Mutations at the interface of an antibody Fv and a Bacteroidota copper chaperone

The target was a copper chaperone from Bacteroidota: MNTENILLFKSNIKTASDKFAVERILDIHPHIEQWTVDQQDEDCILRVISPRLTHNHVIDMVRGCGYHCEELKD

The starting design was an antibody Fv, made of heavy-chain and light-chain variable domains: VH: QVQLQQSGPRLVRPSQTLSLTCAISGDSVTNSSAWWSWIRQSPSRGLEWLGRTYHVSKFYNDYAVSVKSRITVNPDTSRNQFTLQLNSVTPEDTALYYCAREVFLGTSFVLDYWGQGTLVTVSS VL: QSALTQPASVSGSPGQSITISCTGTSSDVGKLKGVSWYQQHPDKAPKVLLYDVSKRPSGVSSRFSGSKSGNTASLTISGLQAEDQADYHCSSLDKNIKIVFGGGTKLTVL

Structure prediction before any mutation:
Amino acid sequence: MNTENILLFKSNIKTASDKFAVERILDIHPHIEQWTVDQQDEDCILRVISPRLTHNHVIDMVRGCGYHCEELKD
Amino acid sequence: QVQLQQSGPRLVRPSQTLSLTCAISGDSVTNSSAWWSWIRQSPSRGLEWLGRTYHVSKFYNDYAVSVKSRITVNPDTSRNQFTLQLNSVTPEDTALYYCAREVFLGTSFVLDYWGQGTLVTVSS
Amino acid sequence: QSALTQPASVSGSPGQSITISCTGTSSDVGKLKGVSWYQQHPDKAPKVLLYDVSKRPSGVSSRFSGSKSGNTASLTISGLQAEDQADYHCSSLDKNIKIVFGGGTKLTVL
Repeated sequence: MNTENILLFKSNIKTASDKFAVERILDIHPHIEQWTVDQQDEDCILRVISPRLTHNHVIDMVRGCGYHCEELKD
Repeated sequence: QVQLQQSGPRLVRPSQTLSLTCAISGDSVTNSSAWWSWIRQSPSRGLEWLGRTYHVSKFYNDYAVSVKSRITVNPDTSRNQFTLQLNSVTPEDTALYYCAREVFLGTSFVLDYWGQGTLVTVSS
Repeated sequence: QSALTQPASVSGSPGQSITISCTGTSSDVGKLKGVSWYQQHPDKAPKVLLYDVSKRPSGVSSRFSGSKSGNTASLTISGLQAEDQADYHCSSLDKNIKIVFGGGTKLTVL
């Protein structure tokens, strides 16, 4: 398990509209330092830098927006 | 002790492909806590991060926008190394090239081990 | 032009303190996320001095300190010594969590 402050996820945040929807939740979160999604990658890798949040916290937020999100596991 | 050993040609002609190899000892290219990157340095541009490869369930890549159309970073698990391939080079690609290990500490990427550097000249 | 601006050169005398600035000049890096500092002596690869703005890796002297205010990060070297003469590079993360470097600062110890 990765215990670093960078959290990686496989998602279906594929379009600019998808990113905008998720952005409204992630940009305002007080414990998210920075986030990005690689929409060119087939797995739409979501990267979240947070010293305090867990994978499950982010998963719940993204699924709450209506998108698939799962921890990128080894 | 992690060590990164670079190899590859030092002279490349314009329009050809620059190819460099970084061999890893004391760590693994599949170590999910480390990311493997290429950086170059020139008098005109200083240090310039080019891209990285990293392994979680499979290998993923990130590339700098400035080279994204021309760059590939290829891991090789059997040889425990990773290569830089930069296509269609011009004299502006002349630089001292480094490989490095990236680790994420606090909220930063830290380049904690660097290869010895390879000066690549692009000239006819 | 680098997205992170550093002065081209700085000088100081042994025993003095000097500060090297690193300013985010674009929207992509203006918030200075994940700031690190590297020292590079001639003909050698860079070596990390500070990460996460102000944290020192093991083995780095406490004479090196870091801070950030607004869109500017600062490296301060106290008790300047001849061996501090080197190039200094800042780095941060862009909006896509990729590394960007400043243009570098040449420190001369007089």

The site was a stretch of β-strands and their neighbouring loops. The target's strands presented the nonpolar Ile6, Ile45 and Ile49 alongside Gln34, Trp35, Thr36 and Arg47. Around them lay an acidic loop of Asp41, Glu42 and Asp43, the N-terminal segment, and a C-terminal tail running from Leu72 to Asp74. Residues are numbered sequentially along each chain, not by an antibody convention.

In the starting design, heavy-chain CDR-H2 faced the acidic loop and the tail, CDR-H3 covered the target's Asn5, Ile6 and Ile49, and light-chain CDR-L3 lay against the strands. Each step mutated the best design so far. All the structures and effects described here were computed from predictions of the complex and its interface, and none was measured.

1. Heavy-chain Y60R was combined with light-chain L32V/I97F, and the modelled interaction became much stronger. Heavy-chain Tyr60 had rested against the target's Asp41, Asp43, Ile45 and Leu72, with a hydrogen bond to Asp43. Arginine stayed against Ile45 and Leu72 and formed salt bridges with Asp41 and Asp43, a plausible fit for a side chain with a nonpolar stem and a positive tip. Light-chain Phe97 kept the isoleucine's contacts with target Gln34, Trp35, Thr36, Arg47 and Ile49 and also reached Ile6, while light-chain position 32 made no lasting contact before or after. Elsewhere, heavy-chain Trp35 lost touch with target Ile6, and heavy-chain Val56 with target Lys73. Heavy-chain Lys58 gave up its salt bridge to target Asp43 and settled against Glu42, and heavy-chain Arg52 came near the like charge of target Arg47. This step alone could not apportion the gain, and all three mutations were carried forward.

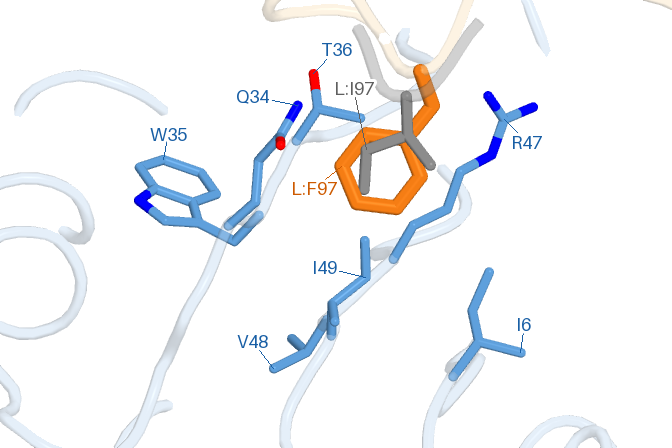
Light-chain I97F, with the old side chain in gray, the new one in orange and target residues including Ile6, Trp35, Arg47 and Ile49 in blue. Throughout, dashed lines are the polar contacts of just the one model drawn; a bond that most other predictions lack is treated as absent in the text.

2. Heavy-chain K58T made the modelled interaction much weaker. The lysine, in CDR-H2, had lain along target Glu42 and formed a salt bridge with it. The variant could not be placed reliably on the target, so its contacts were unknown, but a short, neutral threonine would be expected to lack both the reach and the charge for that pairing. Lysine was retained.

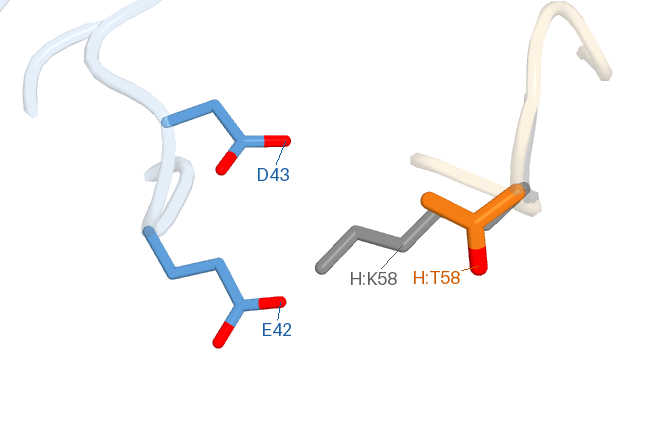
Heavy-chain K58T laid onto the earlier design's pose, beside target Glu42 and Asp43.

3. With heavy-chain F104M, the modelled interaction was essentially unchanged. Methionine touched the same target residues as the CDR-H3 phenylalanine, namely Asn5, Ile6 and Ile49, and heavy-chain Trp35 regained contact with target Ile6. This patch seemed to accept a flexible nonpolar side chain as readily as a phenyl ring. Since nothing was gained, phenylalanine stayed.

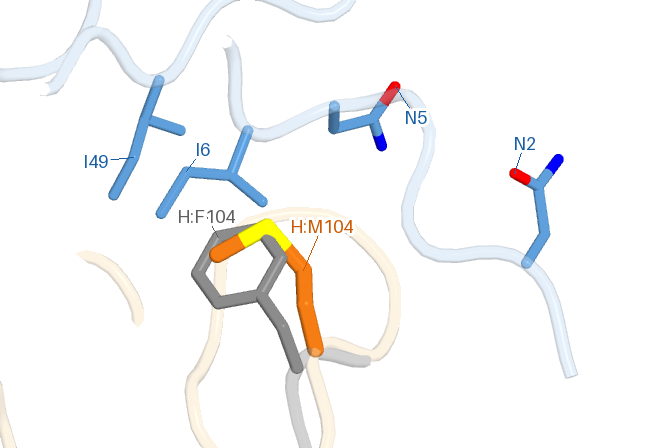
Heavy-chain F104M with target Asn2, Asn5, Ile6 and Ile49.

4. Heavy-chain R60Y restored the starting residue, and the modelled interaction weakened sharply. No dependable binding geometry emerged. Tyrosine can donate a hydrogen bond to a carboxylate, but it cannot replace the arginine's salt bridges with target Asp41 and Asp43. Because the light-chain mutations of step 1 were still present, this reversal isolated heavy-chain Arg60 as important to the best design so far, and the arginine was kept.

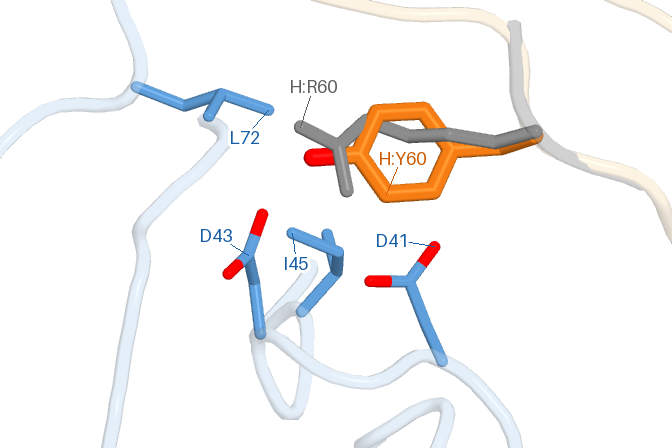
Heavy-chain R60Y superimposed on the earlier design's pose, with target Asp41, Asp43, Ile45 and Leu72.

5. Heavy-chain F104Y gave a weaker modelled interaction and was not adopted. Tyrosine preserved the contacts with target Asn5, Ile6 and Ile49 and added Thr3, so no lost contact accounted for the result. Given that methionine had been tolerated, one reasonable inference was that a polar hydroxyl was costly to accommodate at this largely nonpolar patch, where it gained no hydrogen bond to the target.

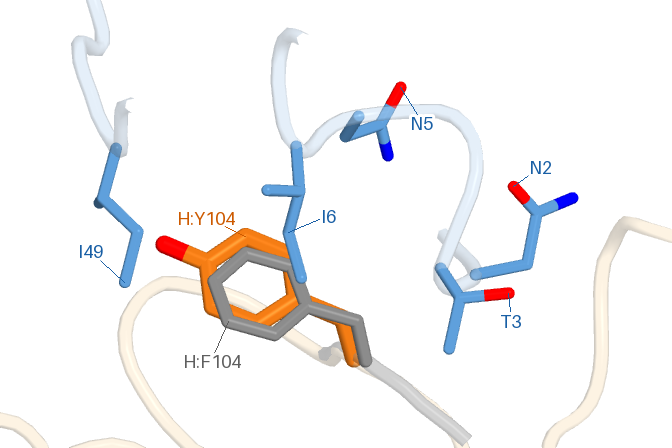
Heavy-chain F104Y with target Thr3, Asn5, Ile6 and Ile49.

6. After heavy-chain V56D, the modelled interaction was far weaker. The CDR-H2 valine had made a nonpolar contact with target Leu72, whereas the variant's position on the target was uncertain. Aspartate probably made a poor partner for leucine, and it may also have been repelled by the acidic residues on this side of the target. Valine remained.

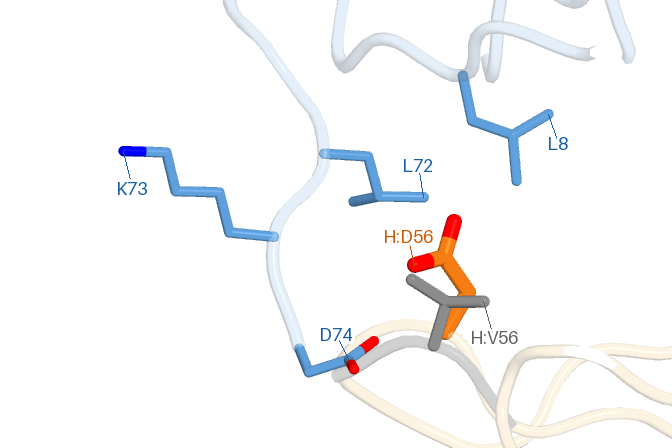
Heavy-chain V56D laid onto the earlier design's pose, near target Leu8, Leu72, Lys73 and Asp74.

7. Heavy-chain L105H weakened the modelled interaction greatly and was discarded. At this CDR-H3 position, leucine and histidine both lay against target Met1, so the contacts did not explain the loss. The more polar imidazole may have suited the methionine less well, or it may have altered the shape of the binder's loop.

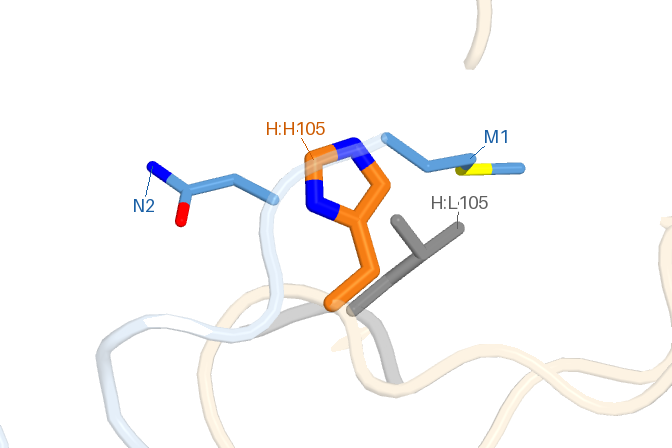
Heavy-chain L105H beside target Met1 and Asn2.

8. Heavy-chain N31H/R60K together with light-chain K33E left the modelled interaction much weaker. The complex was too uncertain for new contacts to be read. Beforehand, heavy-chain Asn31 had no consistent partner, and light-chain Lys33 only grazed target Glu33 and Gln34. Lysine at heavy-chain position 60 conserved the charge but lacked the broad guanidinium group that had engaged target Asp41 and Asp43, while the new light-chain glutamate could have repelled target Glu33. Neither explanation was tested separately, and none of the mutations was kept.

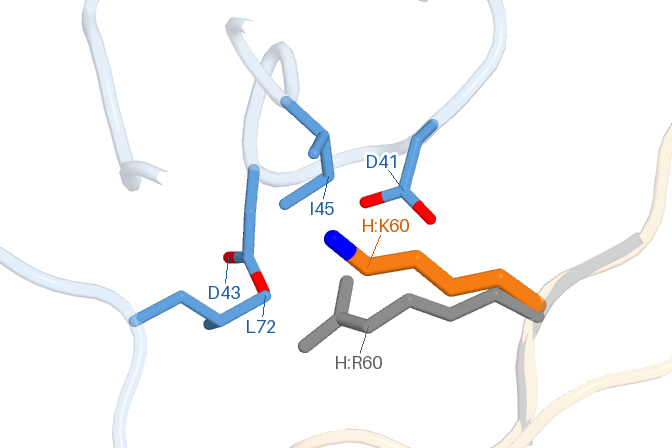
Heavy-chain R60K placed on the earlier design's pose, with target Asp41, Asp43, Ile45 and Leu72.

9. Heavy-chain S32G/S33D/S57D produced a far weaker modelled interaction. In the best design so far, heavy-chain Ser32 lay against target Asp74, heavy-chain Ser33 brushed target Thr3, and heavy-chain Ser57 skirted the target's tail. The variant had no well-defined placement. Added negative charge near an acidic surface was a plausible cause, as was removal of the side chain that met target Asp74. All three serines stayed.

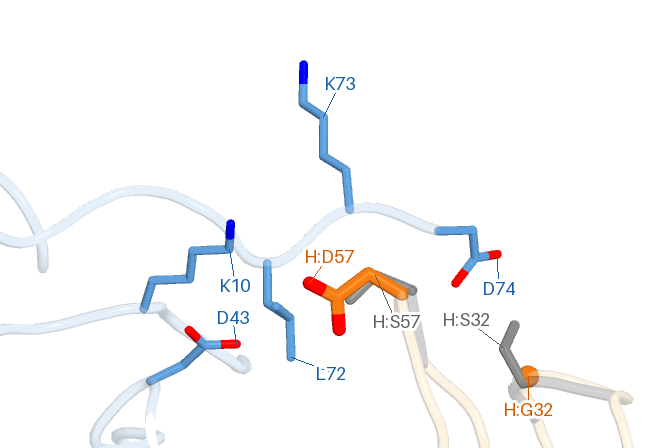
Heavy-chain S32G/S57D laid onto the earlier design's pose, with target Lys10, Asp43, Leu72, Lys73 and Asp74.

10. When heavy-chain R60Y/L105Q was joined with light-chain N96H, the modelled interaction became much weaker, and the set was dropped. The replaced residues had supplied, respectively, the salt bridges to target Asp41 and Asp43, the contact with Met1 and a hydrogen bond to Thr36. No trustworthy arrangement was predicted for the variant. Since R60Y alone had caused a large loss in step 4, this result said little about the other two mutations.

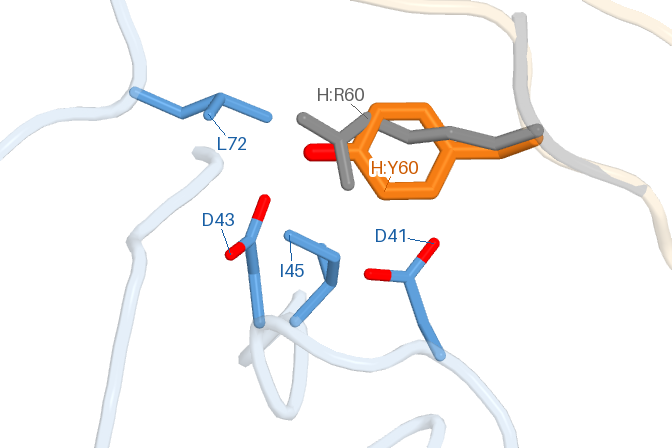
Heavy-chain R60Y overlaid on the earlier design's pose, beside target Asp41, Asp43, Ile45 and Leu72.

11. Heavy-chain N31V/R52D/G106Y weakened the modelled interaction. Heavy-chain position 31 still had no steady contact. Heavy-chain Asp52 removed the positive charge near target Arg47 but formed no salt bridge in its place, and heavy-chain Tyr106 kept the backbone hydrogen bond that glycine had made to target Asn5. The contacts thus left the loss unexplained, although strain within the binder's loops was possible. The mutations were set aside.

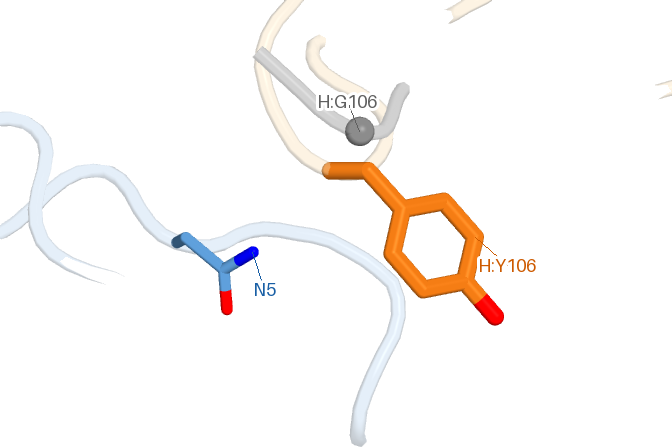
Heavy-chain G106Y next to target Asn5.

12. With heavy-chain S57Y, the modelled interaction got weaker. Serine had made only glancing contact with target Leu72, Lys73 and Asp74, whereas tyrosine formed a backbone hydrogen bond to Asp74. Such a bond needs no aromatic ring, and the extra bulk may have been awkward beside the tail, though the contacts showed no clear cause. Serine was retained.

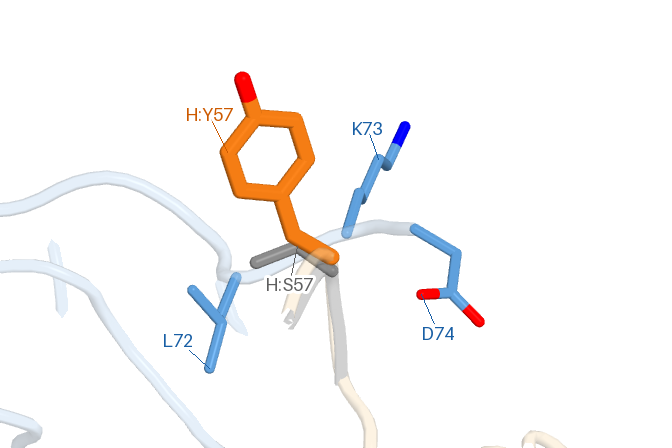
Heavy-chain S57Y with target Leu72, Lys73 and Asp74.

13. Heavy-chain F104Y with light-chain N96F/F97W made the modelled interaction far weaker. Heavy-chain Tyr104 reached target Thr3 but lost Asn5. Light-chain Phe96 forfeited the hydrogen bond to target Thr36 and merely skimmed Lys19, Thr36 and Arg47, while light-chain Trp97 exchanged contact with target Trp35 for Val48. Heavy-chain Val56 gained target Leu8, but heavy-chain Thr107 left target Ile49, and the backbone hydrogen bonds from heavy-chain Gly106 to target Asn5 and from light-chain Asp94 to target Gln34 disappeared. Together, the larger side chains appeared to unseat CDR-H3 and CDR-L3, and they were not carried forward.

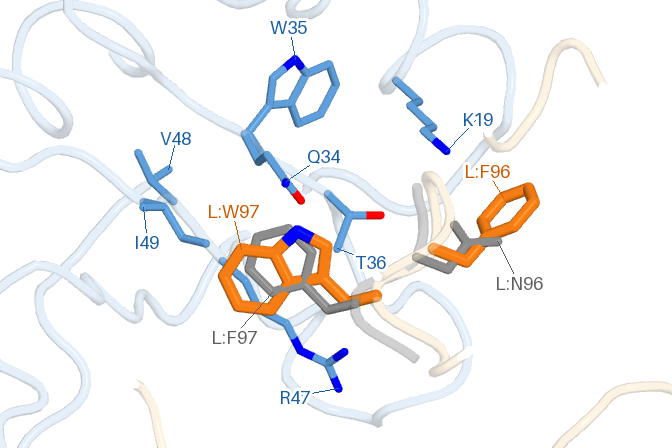
Light-chain N96F/F97W among target Lys19, Gln34, Trp35, Thr36, Arg47, Val48 and Ile49.

14. Light-chain N96D made the modelled interaction stronger. The CDR-L3 asparagine had formed a hydrogen bond with target Thr36, and aspartate instead made a backbone hydrogen bond to Arg47. The two side chains are nearly the same size, so the gain may have come from placing negative charge in the neighbourhood of target Arg47 and Lys19, although no salt bridge appeared. This variant became the best design so far.

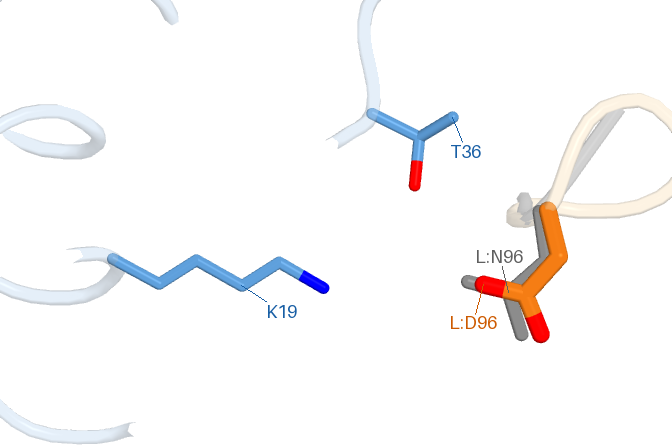
Light-chain N96D beside target Lys19 and Thr36.

15. Heavy-chain S32Y/V56F was combined with light-chain D96V, and the modelled interaction weakened greatly. Heavy-chain Ser32 had been hydrogen-bonded to target Asp74, heavy-chain Val56 had touched target Leu72 and Asp74, and light-chain Asp96 had made its backbone bond to target Arg47. The variant could not be positioned with confidence. The aromatic rings may have crowded the target's tail, and valine removed the charge introduced in step 14, but these effects could not be separated. The mutations were rejected.

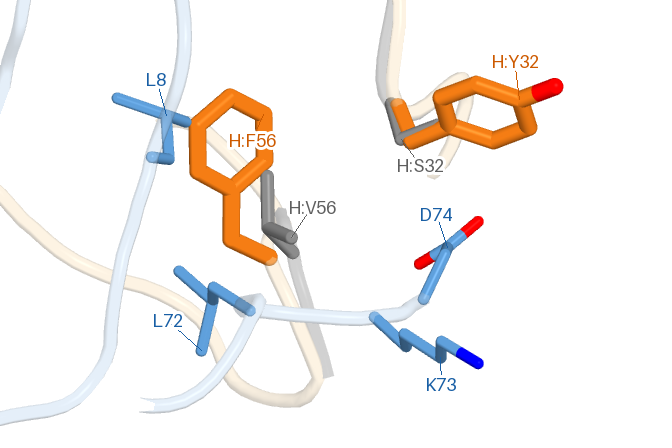
Heavy-chain S32Y/V56F laid onto the earlier design's pose, near target Leu8, Leu72, Lys73 and Asp74.

The best design overall came from step 14 and carried heavy-chain Y60R with light-chain L32V/N96D/I97F. Its interface was predicted with confidence, and its modelled interaction was much stronger than that of the starting design.

Its sequence was: VH: QVQLQQSGPRLVRPSQTLSLTCAISGDSVTNSSAWWSWIRQSPSRGLEWLGRTYHVSKFRNDYAVSVKSRITVNPDTSRNQFTLQLNSVTPEDTALYYCAREVFLGTSFVLDYWGQGTLVTVSS VL: QSALTQPASVSGSPGQSITISCTGTSSDVGKVKGVSWYQQHPDKAPKVLLYDVSKRPSGVSSRFSGSKSGNTASLTISGLQAEDQADYHCSSLDKDFKIVFGGGTKLTVL

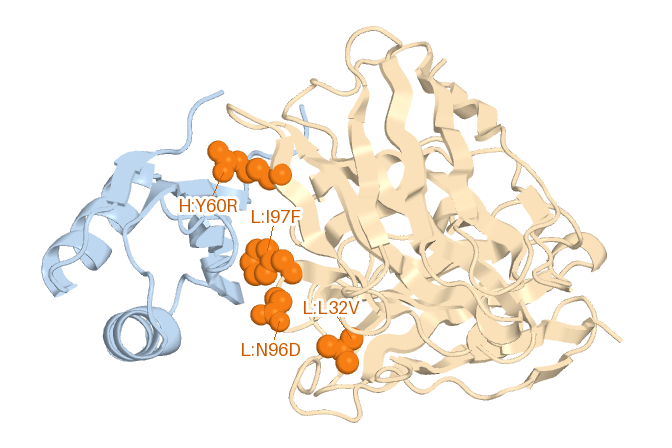
The whole final complex, with the target in pale blue, the binder in pale orange and the side chains that differ from the start as orange spheres.

Against this target, the predictions favored long, positive side chains facing the acidic loop: heavy-chain Arg60 for target Asp41 and Asp43, and heavy-chain Lys58 for target Glu42. The preference for charge was local, since aspartate was favored over asparagine at light-chain position 96, near target Arg47. Nonpolar residues were preferred at heavy-chain position 56, where valine met target Leu72, at heavy-chain position 105, where leucine met the target's N-terminus, and at heavy-chain position 104, where phenylalanine or methionine covered target Ile6 and Ile49. Light-chain Phe97 spanned the strands, though its own contribution was never isolated, and backbone hydrogen bonds from CDR-H3 and CDR-L3 accompanied this nonpolar core.

The predictions disfavored removing the positive charge at heavy-chain position 58 or 60, placing an acid at heavy-chain position 56, and putting polar rings at heavy-chain position 104 or 105. They also preferred serine to tyrosine at heavy-chain position 57. On the less certain evidence of combined mutations, they argued against adding negative charge or bulk beside the target's tail, and against enlarging several side chains at once over its strands.